The binder covers a surface of a CPCC family cysteine-rich protein from Archangiaceae, possibly a single domain of it. On one side lie helices and acidic loops, and on the other, short strands bearing aromatic and aliphatic side chains.

Target sequence: MKRDELIAQISQRETSALSDEQRRSMLLDWWRLGPEDREWTSLPSQLQEEMQSSDEPGEPHEPRYEPLLAVGIAHRYTGVKNSYLQRKAQSLGIEVNSVEGEPETRQVCPCCHYRTLPERGGYTICNVCFWEDDGSDVPGHYSSPNHMTLLEGRENFLLHGSCSGSAASSKWIDLMPGDAYERADTDFKVRPS

The starting design is a three-helix minibinder of 63 residues: IERIKRRFRRLIAENDPDDRSERRRVYRYYPKLKRLFKRQGYSDEEIDQKLQEFSDYYDRYRQ

Folding the sequences together gives this model.
């Protein structure tokens, strides 16, 4: 099965399981899409028109929002290992013998060192540690989106598995880090080793 | 173009910089702002300076 096809099927299965609260949150986040974005062409034309003319989504349970929610969930799997996608598919009852294609190239997250980021300085939230990447690699640099220094984020990740250590951050780590993403610099050590 | 600017102004006004979830909605517009400024002919250095100014304004002192 082609990688993009498999991610689309996984995304459709997981979209049907979202609560209204989860749907509302995702719609508010993904309402930012426009014609300049790669994902835009996958949306039905009527939804595209609504997104361009209205500053806010309507009721979260409306069926017309399913394609946008599916885009939002599929984004979680960009750069994820094919072996992880296959295991996820099996847990959802999707029959897959092999996955064709390569995971998207990813840059190293400065907080957790997993290859989770599409680019540096893109303000993308790392799917492993939830650090929002402002592009800095300087440990003492205070990060505006994260409200902490990179060093603090690194320490929180080591202690709690997320840069913030909150229970809400733990919900974002439903992908197994080493099973889903490559870790850069296997010789990197947090003392002692 | 004007839609991106209008929605960004709304995000700054409506989202609390001290709430992590609300703050993230604001910063998620930064890639769109970068593309907008590149189209207007700004250099990468000029764009980074503009984004830092927005961050300083929003994070430490909101409207």
């Amino acid at each position: 099965m082609k990688r993009d096809e498999l991610i689309a099927q996984i995304s459709q299965r997981e979209t049907s399981a979202l609560s209204d609260e989860q749907r509302r949150s995702m719609l508010l986040d993904w309402w930012r899409l426009g014609p300049e974005d790669r994902e835009w062409t996958s949306l039905p034309s009527q939804l595209q028109e609504e997104m361009q003319s209205s500053d806010e989504p309507g009721e979260p349970h409306e069926p017309r929002y399913e394609p946008l929610l599916a885009v939002g969930i599929a984004h979680r799997y960009t750069g994820v290992k094919n072996s992880y996608l296959q295991r996820k598919a099996q847990s959802l009852g999707i029959e897959v013998n092999s996955v064709e294609g390569e995971p998207e190239t990813r840059q190293v997250c400065p907080c957790c060192h997993y290859r989770t980021l599409p680019e540096r300085g893109g303000y993308t939230i790392c799917n492993v540690c939830f650090w929002e990447d402002d592009g800095s690699d300087v440990p003492g640099h205070y990060s505006s989106p994260n409200h902490m220094t990179l060093l603090e984020g690194r320490e929180n990740f080591l202690l709690h598995g997320s840069c913030s250590g909150s229970a809400a951050s733990s919900k974002w780590i439903d992908l197994m880090p080493g099973d889903a993403y490559e870790r850069a610099d296997t010789d990197f050590k947090v003392r002692p080793s | 173009i004007e839609r991106i600017k209008r929605r960004f102004r709304r995000l700054i006004a409506e989202n609390d910089p001290d709430d992590r979830s609300e703050r993230r909605r604001v910063y998620r517009y930064y890639p769109k702002l970068k593309r907008l400024f590149k189209r207007q002919g700004y250099s990468d250095e000029e764009i980074d300076q503009k984004l830092q100014e927005f961050s300083d304004y929003y994070d430490r002192y909101r409207q």

All structures and binding effects described here come from a prediction model, and none from experiment. Each trial modifies the incumbent, the best design so far, and is compared with it. Substituted residues always belong to the binder, and the residues they contact belong to the target.

## Trial 1: Positions 7, 14 and 31

The first variant is p.Arg7Lys + p.Glu14Lys + p.Pro31Ser. In helix 1, Arg7 pairs with target Asp55 and hydrogen-bonds to the Met51 and Ser54 backbone, while Glu14 faces the like-charged Glu56. In helix 2, Pro31 rests on Gly122.

The combination is predicted to boost binding and becomes the incumbent. In a shifted pose, Lys7 hydrogen-bonds to the backbone of Trp31 and Met51, Lys14 pairs with Glu56, and Ser31 hydrogen-bonds to Glu132. Turning repulsion into attraction plausibly helps, although no substitution is tested alone.

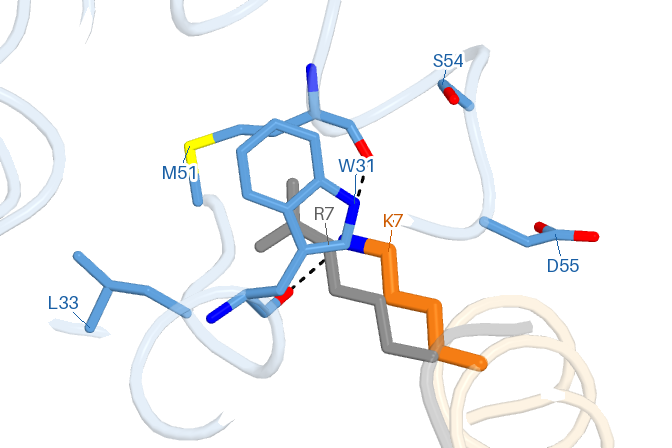
p.Arg7Lys near target Trp31, Met51 and Asp55, with the old binder laid onto the new pose; old side chains are gray, new ones orange and target residues blue. Here and below, any dashes link polar atoms that lie close in one sampled model; the text counts only contacts that most of the models share.

## Trial 2: Positions 7, 35 and 44

In p.Lys7Phe + p.Arg35Asn + p.Asp44Phe, Lys7 starts against target Trp31 and Asp55, Arg35 against Gly122, and Asp44, in helix 3, at the fringe of Tyr123.

The variant is far inferior by the score and is discarded. No reliable complex is predicted. Phenylalanine cannot supply the hydrogen bonds of Lys7, which is one possible cause.

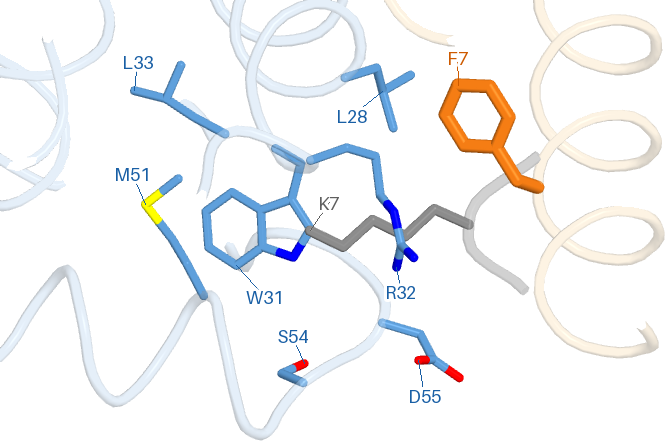
p.Lys7Phe with target Trp31, Met51 and Asp55.

## Trial 3: Positions 25, 27 and 28

Helix 2 receives p.Arg25Phe + p.Tyr27Asp + p.Arg28Lys. Both arginines form salt bridges with target Asp29, and Tyr27 lies on Ile125.

These changes are predicted to diminish binding greatly and are dropped. The binder's placement becomes uncertain. Losing a salt bridge while bringing a carboxylate toward hydrophobic Ile125 could account for this.

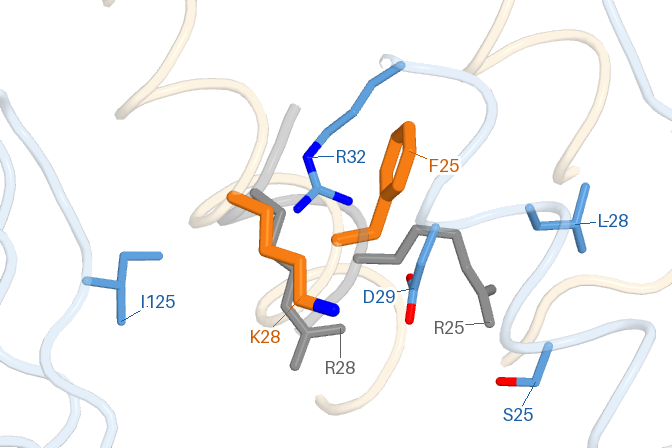
p.Arg25Phe + p.Arg28Lys, laid onto the earlier pose, near target Leu28, Asp29 and Arg32.

## Trial 4: Positions 28, 36 and 62

Next comes p.Arg28Ser + p.Leu36Ile + p.Arg62His. Arg28 pairs with target Asp29 beside the like-charged Arg32, Leu36 grazes Glu36, and Arg62 leans on His147.

The result is inferior by the score, so the incumbent stays. Ser28 still touches Arg32 but lacks the salt bridge, Ile36 remains peripheral, and His62 finds no lasting partner. The lost contacts may outweigh any relief of repulsion.

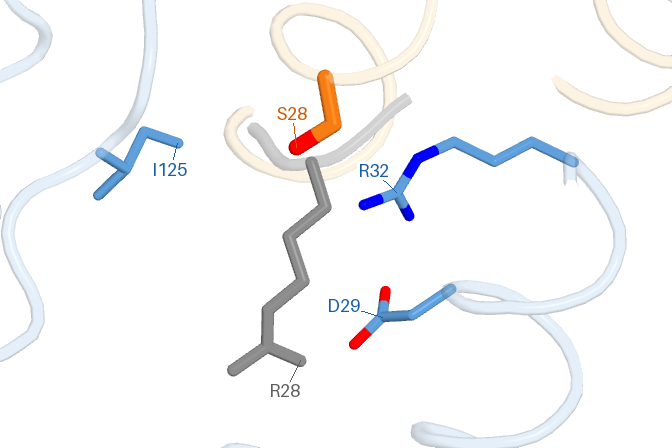
p.Arg28Ser beside target Asp29, Arg32 and Ile125.

## Trial 5: Positions 3, 32 and 59

Every helix changes in p.Arg3Met + p.Lys32Asn + p.Asp59Leu. Arg3 touches target Gln52, Lys32 bridges to Glu36 and Asp37, and Asp59 hydrogen-bonds to His147.

The set is predicted to diminish binding sharply and is rejected. The model settles on no dependable pose. Short, neutral asparagine is probably a poor replacement for lysine at this acidic loop, though the other changes may contribute.

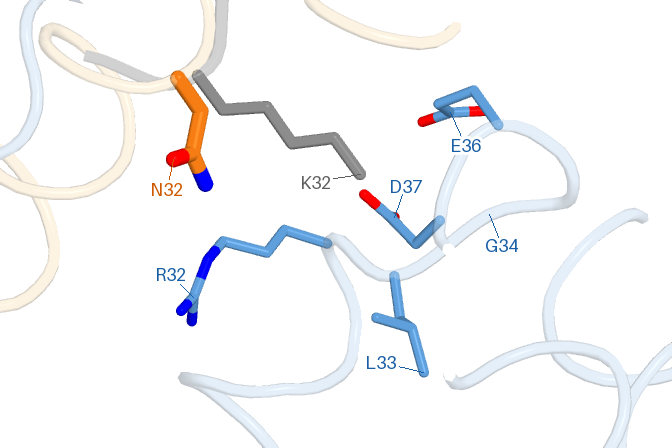
p.Lys32Asn, laid onto the earlier pose, near target Arg32, Glu36 and Asp37.

## Trial 6: Position 21

The substitution p.Ser21Asp alters a helix 2 residue that only brushes target Ser25.

Predicted binding is essentially unchanged, and serine is retained. Asp21 is equally marginal, suggesting that this position contributes little.

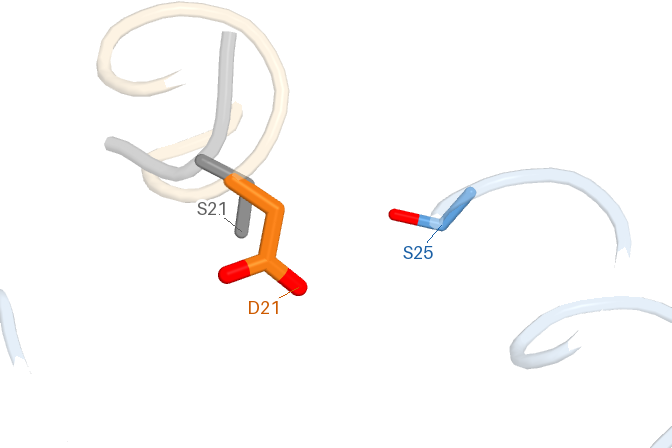
p.Ser21Asp next to target Ser25.

## Trial 7: Positions 6, 25 and 29

With p.Arg6Ala + p.Arg25Gln + p.Tyr29Leu, the residues replaced are Arg6, paired with target Asp55; Arg25, bound to Ser25 and Asp29; and Tyr29, which lies on Arg32 and hydrogen-bonds to the target backbone.

This design is inferior by the score and is not kept. Ala6 loses touch with the target, Leu29 scarcely reaches Arg32, and Gln25 contacts Leu28 and the Asp55 backbone. Weaker charge pairing and thinner packing are both likely costs.

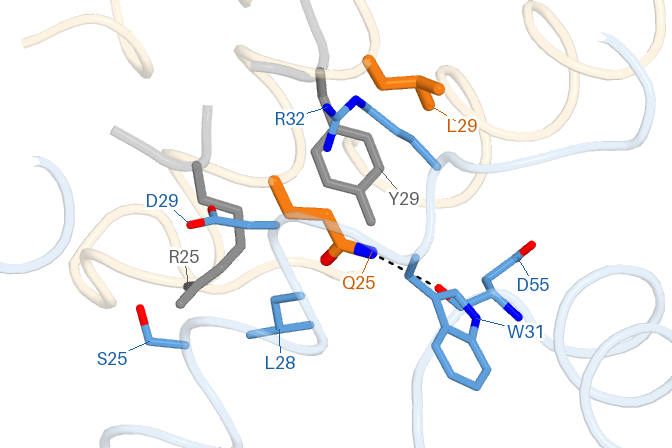
p.Arg25Gln + p.Tyr29Leu among target Leu28, Asp29, Arg32 and Asp55.

## Trial 8: Positions 7, 25 and 59

The variant p.Lys7Leu + p.Arg25Tyr + p.Asp59His replaces the hydrogen-bond partners of the target's Trp31 and Met51 backbone, Ser25 and His147, respectively.

It is predicted to diminish binding severely, and the incumbent stands. No trustworthy pose emerges. Removing positive charge near both Asp55 and Asp29 may be responsible.

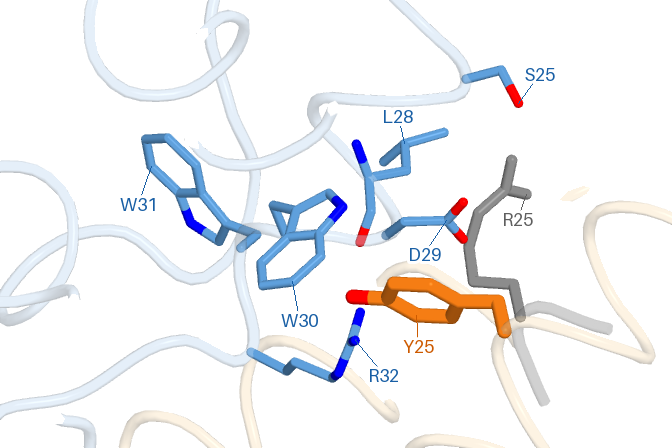
p.Arg25Tyr, laid onto the earlier pose, near target Ser25, Leu28 and Asp29.

## Trial 9: Positions 7, 20 and 27

In p.Lys7Tyr + p.Arg20Gln + p.Tyr27Phe, Lys7 begins hydrogen-bonded to the target backbone, Arg20 has no persistent partner, and Tyr27 touches Ile125.

By the score, the variant is far inferior, and it is set aside. Again the pose is unresolved. Since the other changes look mild, suspicion falls on position 7, where a small cationic tip seems to suit the backbone carbonyls better than a ring or leucine.

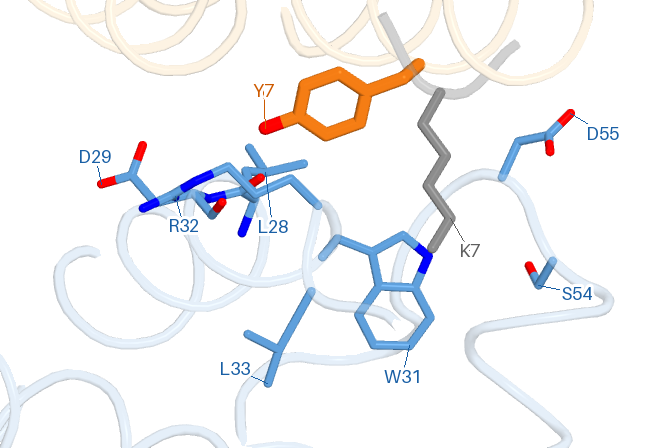
p.Lys7Tyr, laid onto the earlier pose, near target Trp31, Ser54 and Asp55.

## Trial 10: Positions 20, 32 and 62

This trial applies p.Arg20Ser + p.Lys32Phe + p.Arg62Lys. Arg20 is unengaged, Lys32 pairs with target Glu36 and Asp37, and Arg62 touches His147.

The changes are predicted to diminish binding and are not carried forward. Ser20 stays unengaged, Phe32 keeps only the packing on Arg32, and Lys62 extends to Pro145 and Asn146. That gain apparently cannot offset the lost salt bridges.

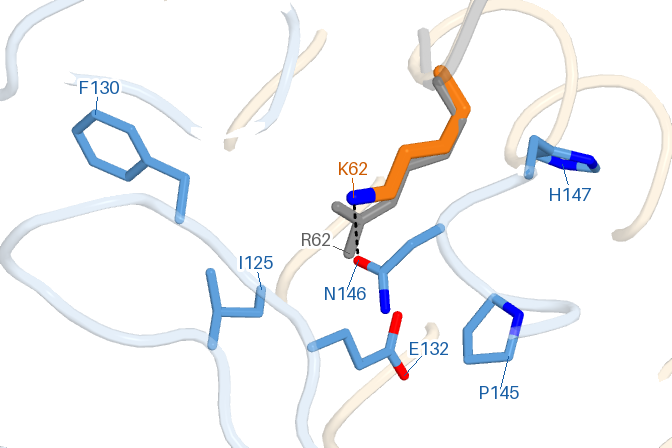
p.Arg62Lys with target Pro145, Asn146 and His147.

## Trial 11: Positions 10, 29 and 44

The substitutions are p.Arg10Lys + p.Tyr29Trp + p.Asp44Pro. Arg10 pairs with target Glu56, Tyr29 rests on Arg32, and Asp44 skims Tyr123.

The design is superior by the score and becomes the incumbent. Lys10 now pairs with Asp55, Trp29 packs against both Trp31 and Arg32, and Pro44 remains peripheral. Elsewhere, binder Lys34 gains a salt bridge to Glu132. The broader indole ring may fill the site better, but its share is not isolated.

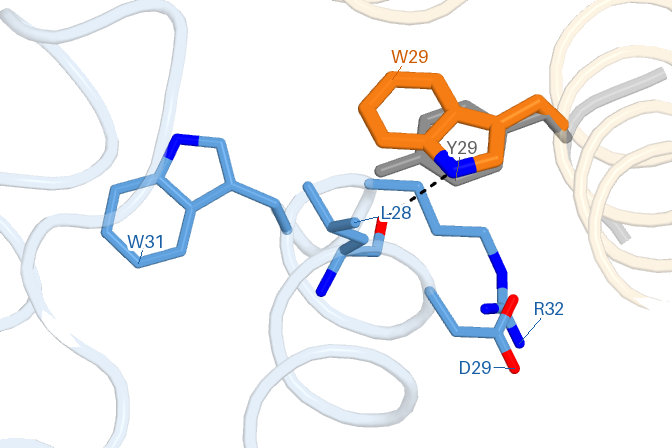
p.Tyr29Trp with target Leu28, Trp31 and Arg32.

## Trial 12: Position 34

In helix 2, p.Lys34Arg replaces a lysine that lies on target Tyr123 and pairs with Glu132.

This change alone is predicted to boost binding and joins the incumbent. Arg34 preserves both interactions and also packs against Glu132 and Pro145. Its flat guanidinium group probably covers more of this surface while keeping the complementary charge.

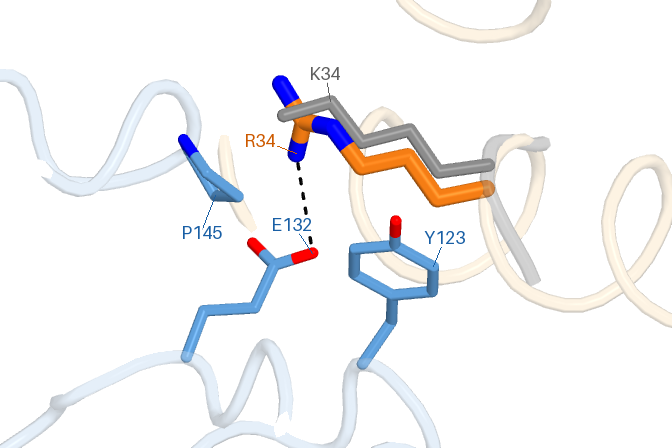
p.Lys34Arg among target Tyr123, Glu132 and Pro145.

## Trial 13: Position 24

The substitution p.Arg24Asn shortens a helix 2 side chain that touches target Phe130 and forms a salt bridge with Asp174.

The designs are about level by the score, so arginine stays. Asn24 has no stable contact, while binder Arg20 gains a hydrogen bond to Ser169. Either this compensates or the salt bridge matters little; the contacts do not settle which.

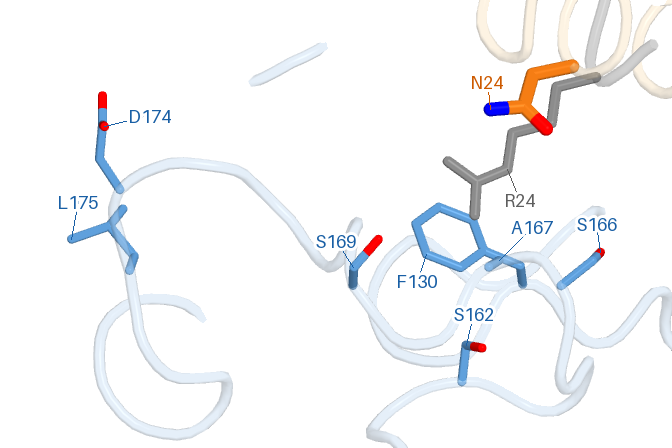
p.Arg24Asn near target Phe130, Ser169 and Asp174.

## Trial 14: Positions 10, 28 and 34

In p.Lys10Arg + p.Arg28Lys + p.Arg34Glu, Lys10 begins paired with target Asp55, Arg28 packed on Arg32, Ile125 and Phe130, and Arg34 paired with Glu132.

The combination is predicted to diminish binding markedly and is abandoned. The pose shifts: Arg10 retains Asp55, Lys28 trades its hydrophobic partners for salt bridges to Asp29 and Asp174, and Glu34 disengages. Repulsion between binder Glu34 and target Glu132 is a likely contributor.

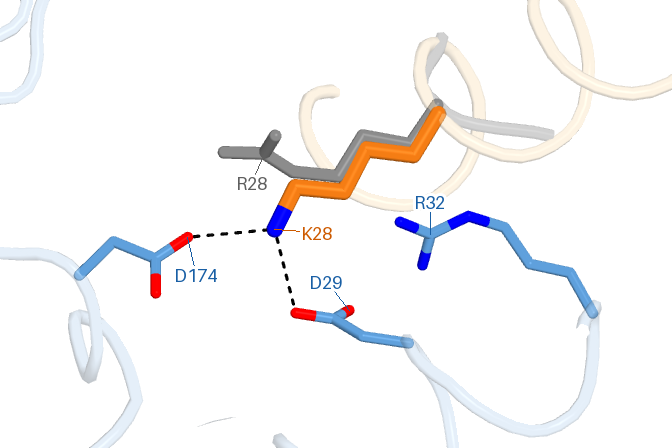
p.Arg28Lys near target Asp29, Arg32 and Asp174, with the old binder laid onto the new pose.

## Trial 15: Positions 24, 25 and 35

Helix 2 receives p.Arg24Gln + p.Arg25His + p.Arg35Ala. Arg24 contacts target Phe130 and Asp174; Arg25 contacts Ser25, Leu28 and Asp29; and Arg35 lies on Gly122 and Tyr123, hydrogen-bonding to the latter's backbone.

The variant is far inferior by the score and is not adopted. In a displaced pose, Gln24 touches Ile125, His25 keeps Ser25 and Asp29 but leaves Leu28, and Ala35 loses contact. Because position 24 tolerates asparagine, the other substitutions or the cumulative loss of charge seem likelier causes.

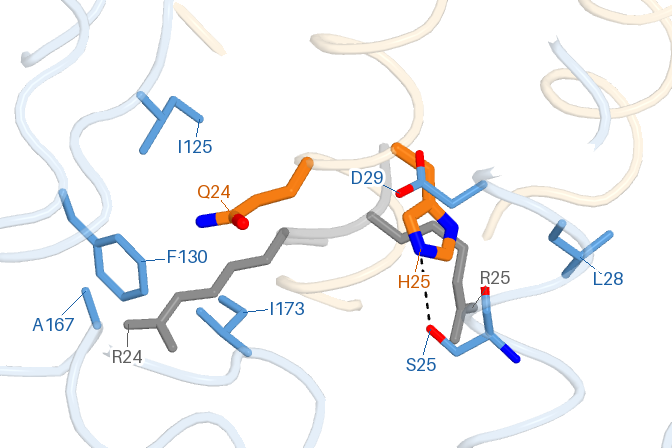
p.Arg24Gln + p.Arg25His near target Ser25, Asp29, Ile125 and Phe130.

## The resulting design and its interface

The best design overall comes from trial 12 and carries p.Arg7Lys + p.Arg10Lys + p.Glu14Lys + p.Tyr29Trp + p.Pro31Ser + p.Lys34Arg + p.Asp44Pro. It is far superior to the start by the score, with a confidently predicted interface.

Final sequence: IERIKRKFRKLIAKNDPDDRSERRRVYRWYSKLRRLFKRQGYSPEEIDQKLQEFSDYYDRYRQ

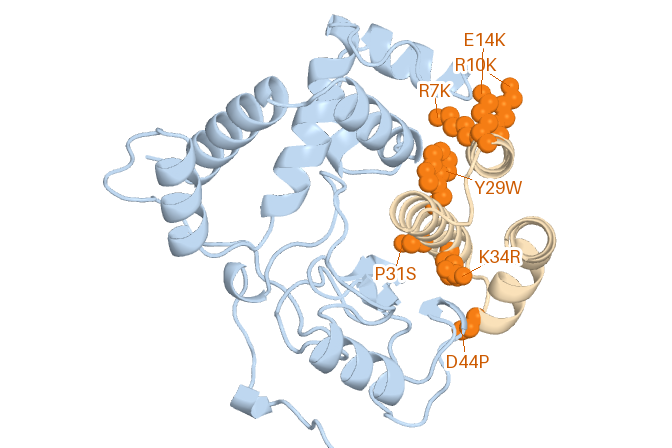
The final complex, with the target pale blue, the binder pale orange and side chains that differ from the start as orange spheres.

The predictions favor long, positively charged side chains along helices 1 and 2. Binder Arg6, Lys10 and Lys14 meet target Asp55 and Glu56, while Lys7 donates hydrogen bonds to the Trp31 and Met51 backbone. Binder Arg25 lies against target Ser25, Leu28 and Asp29, and Lys32 pairs with Glu36 and Asp37. The only individually demonstrated gain is arginine at position 34, facing target Tyr123, Glu132 and Pro145.

Packing completes the modelled interface. It favors a large aromatic at binder position 29 against target Trp31 and Arg32, with Tyr27 and Arg28 covering Phe130, and small, polar Ser31 and long Arg35 hydrogen-bonding to the Tyr123 backbone. Binder positions 21 and 24 appear more tolerant.

Although the evidence comes from combined substitutions, the predictions argue against hydrophobic or aromatic residues at position 7, uncharged replacements at 25, 32 and 35, a shortened side chain at 28, and acidic residues facing target Glu56 or Glu132.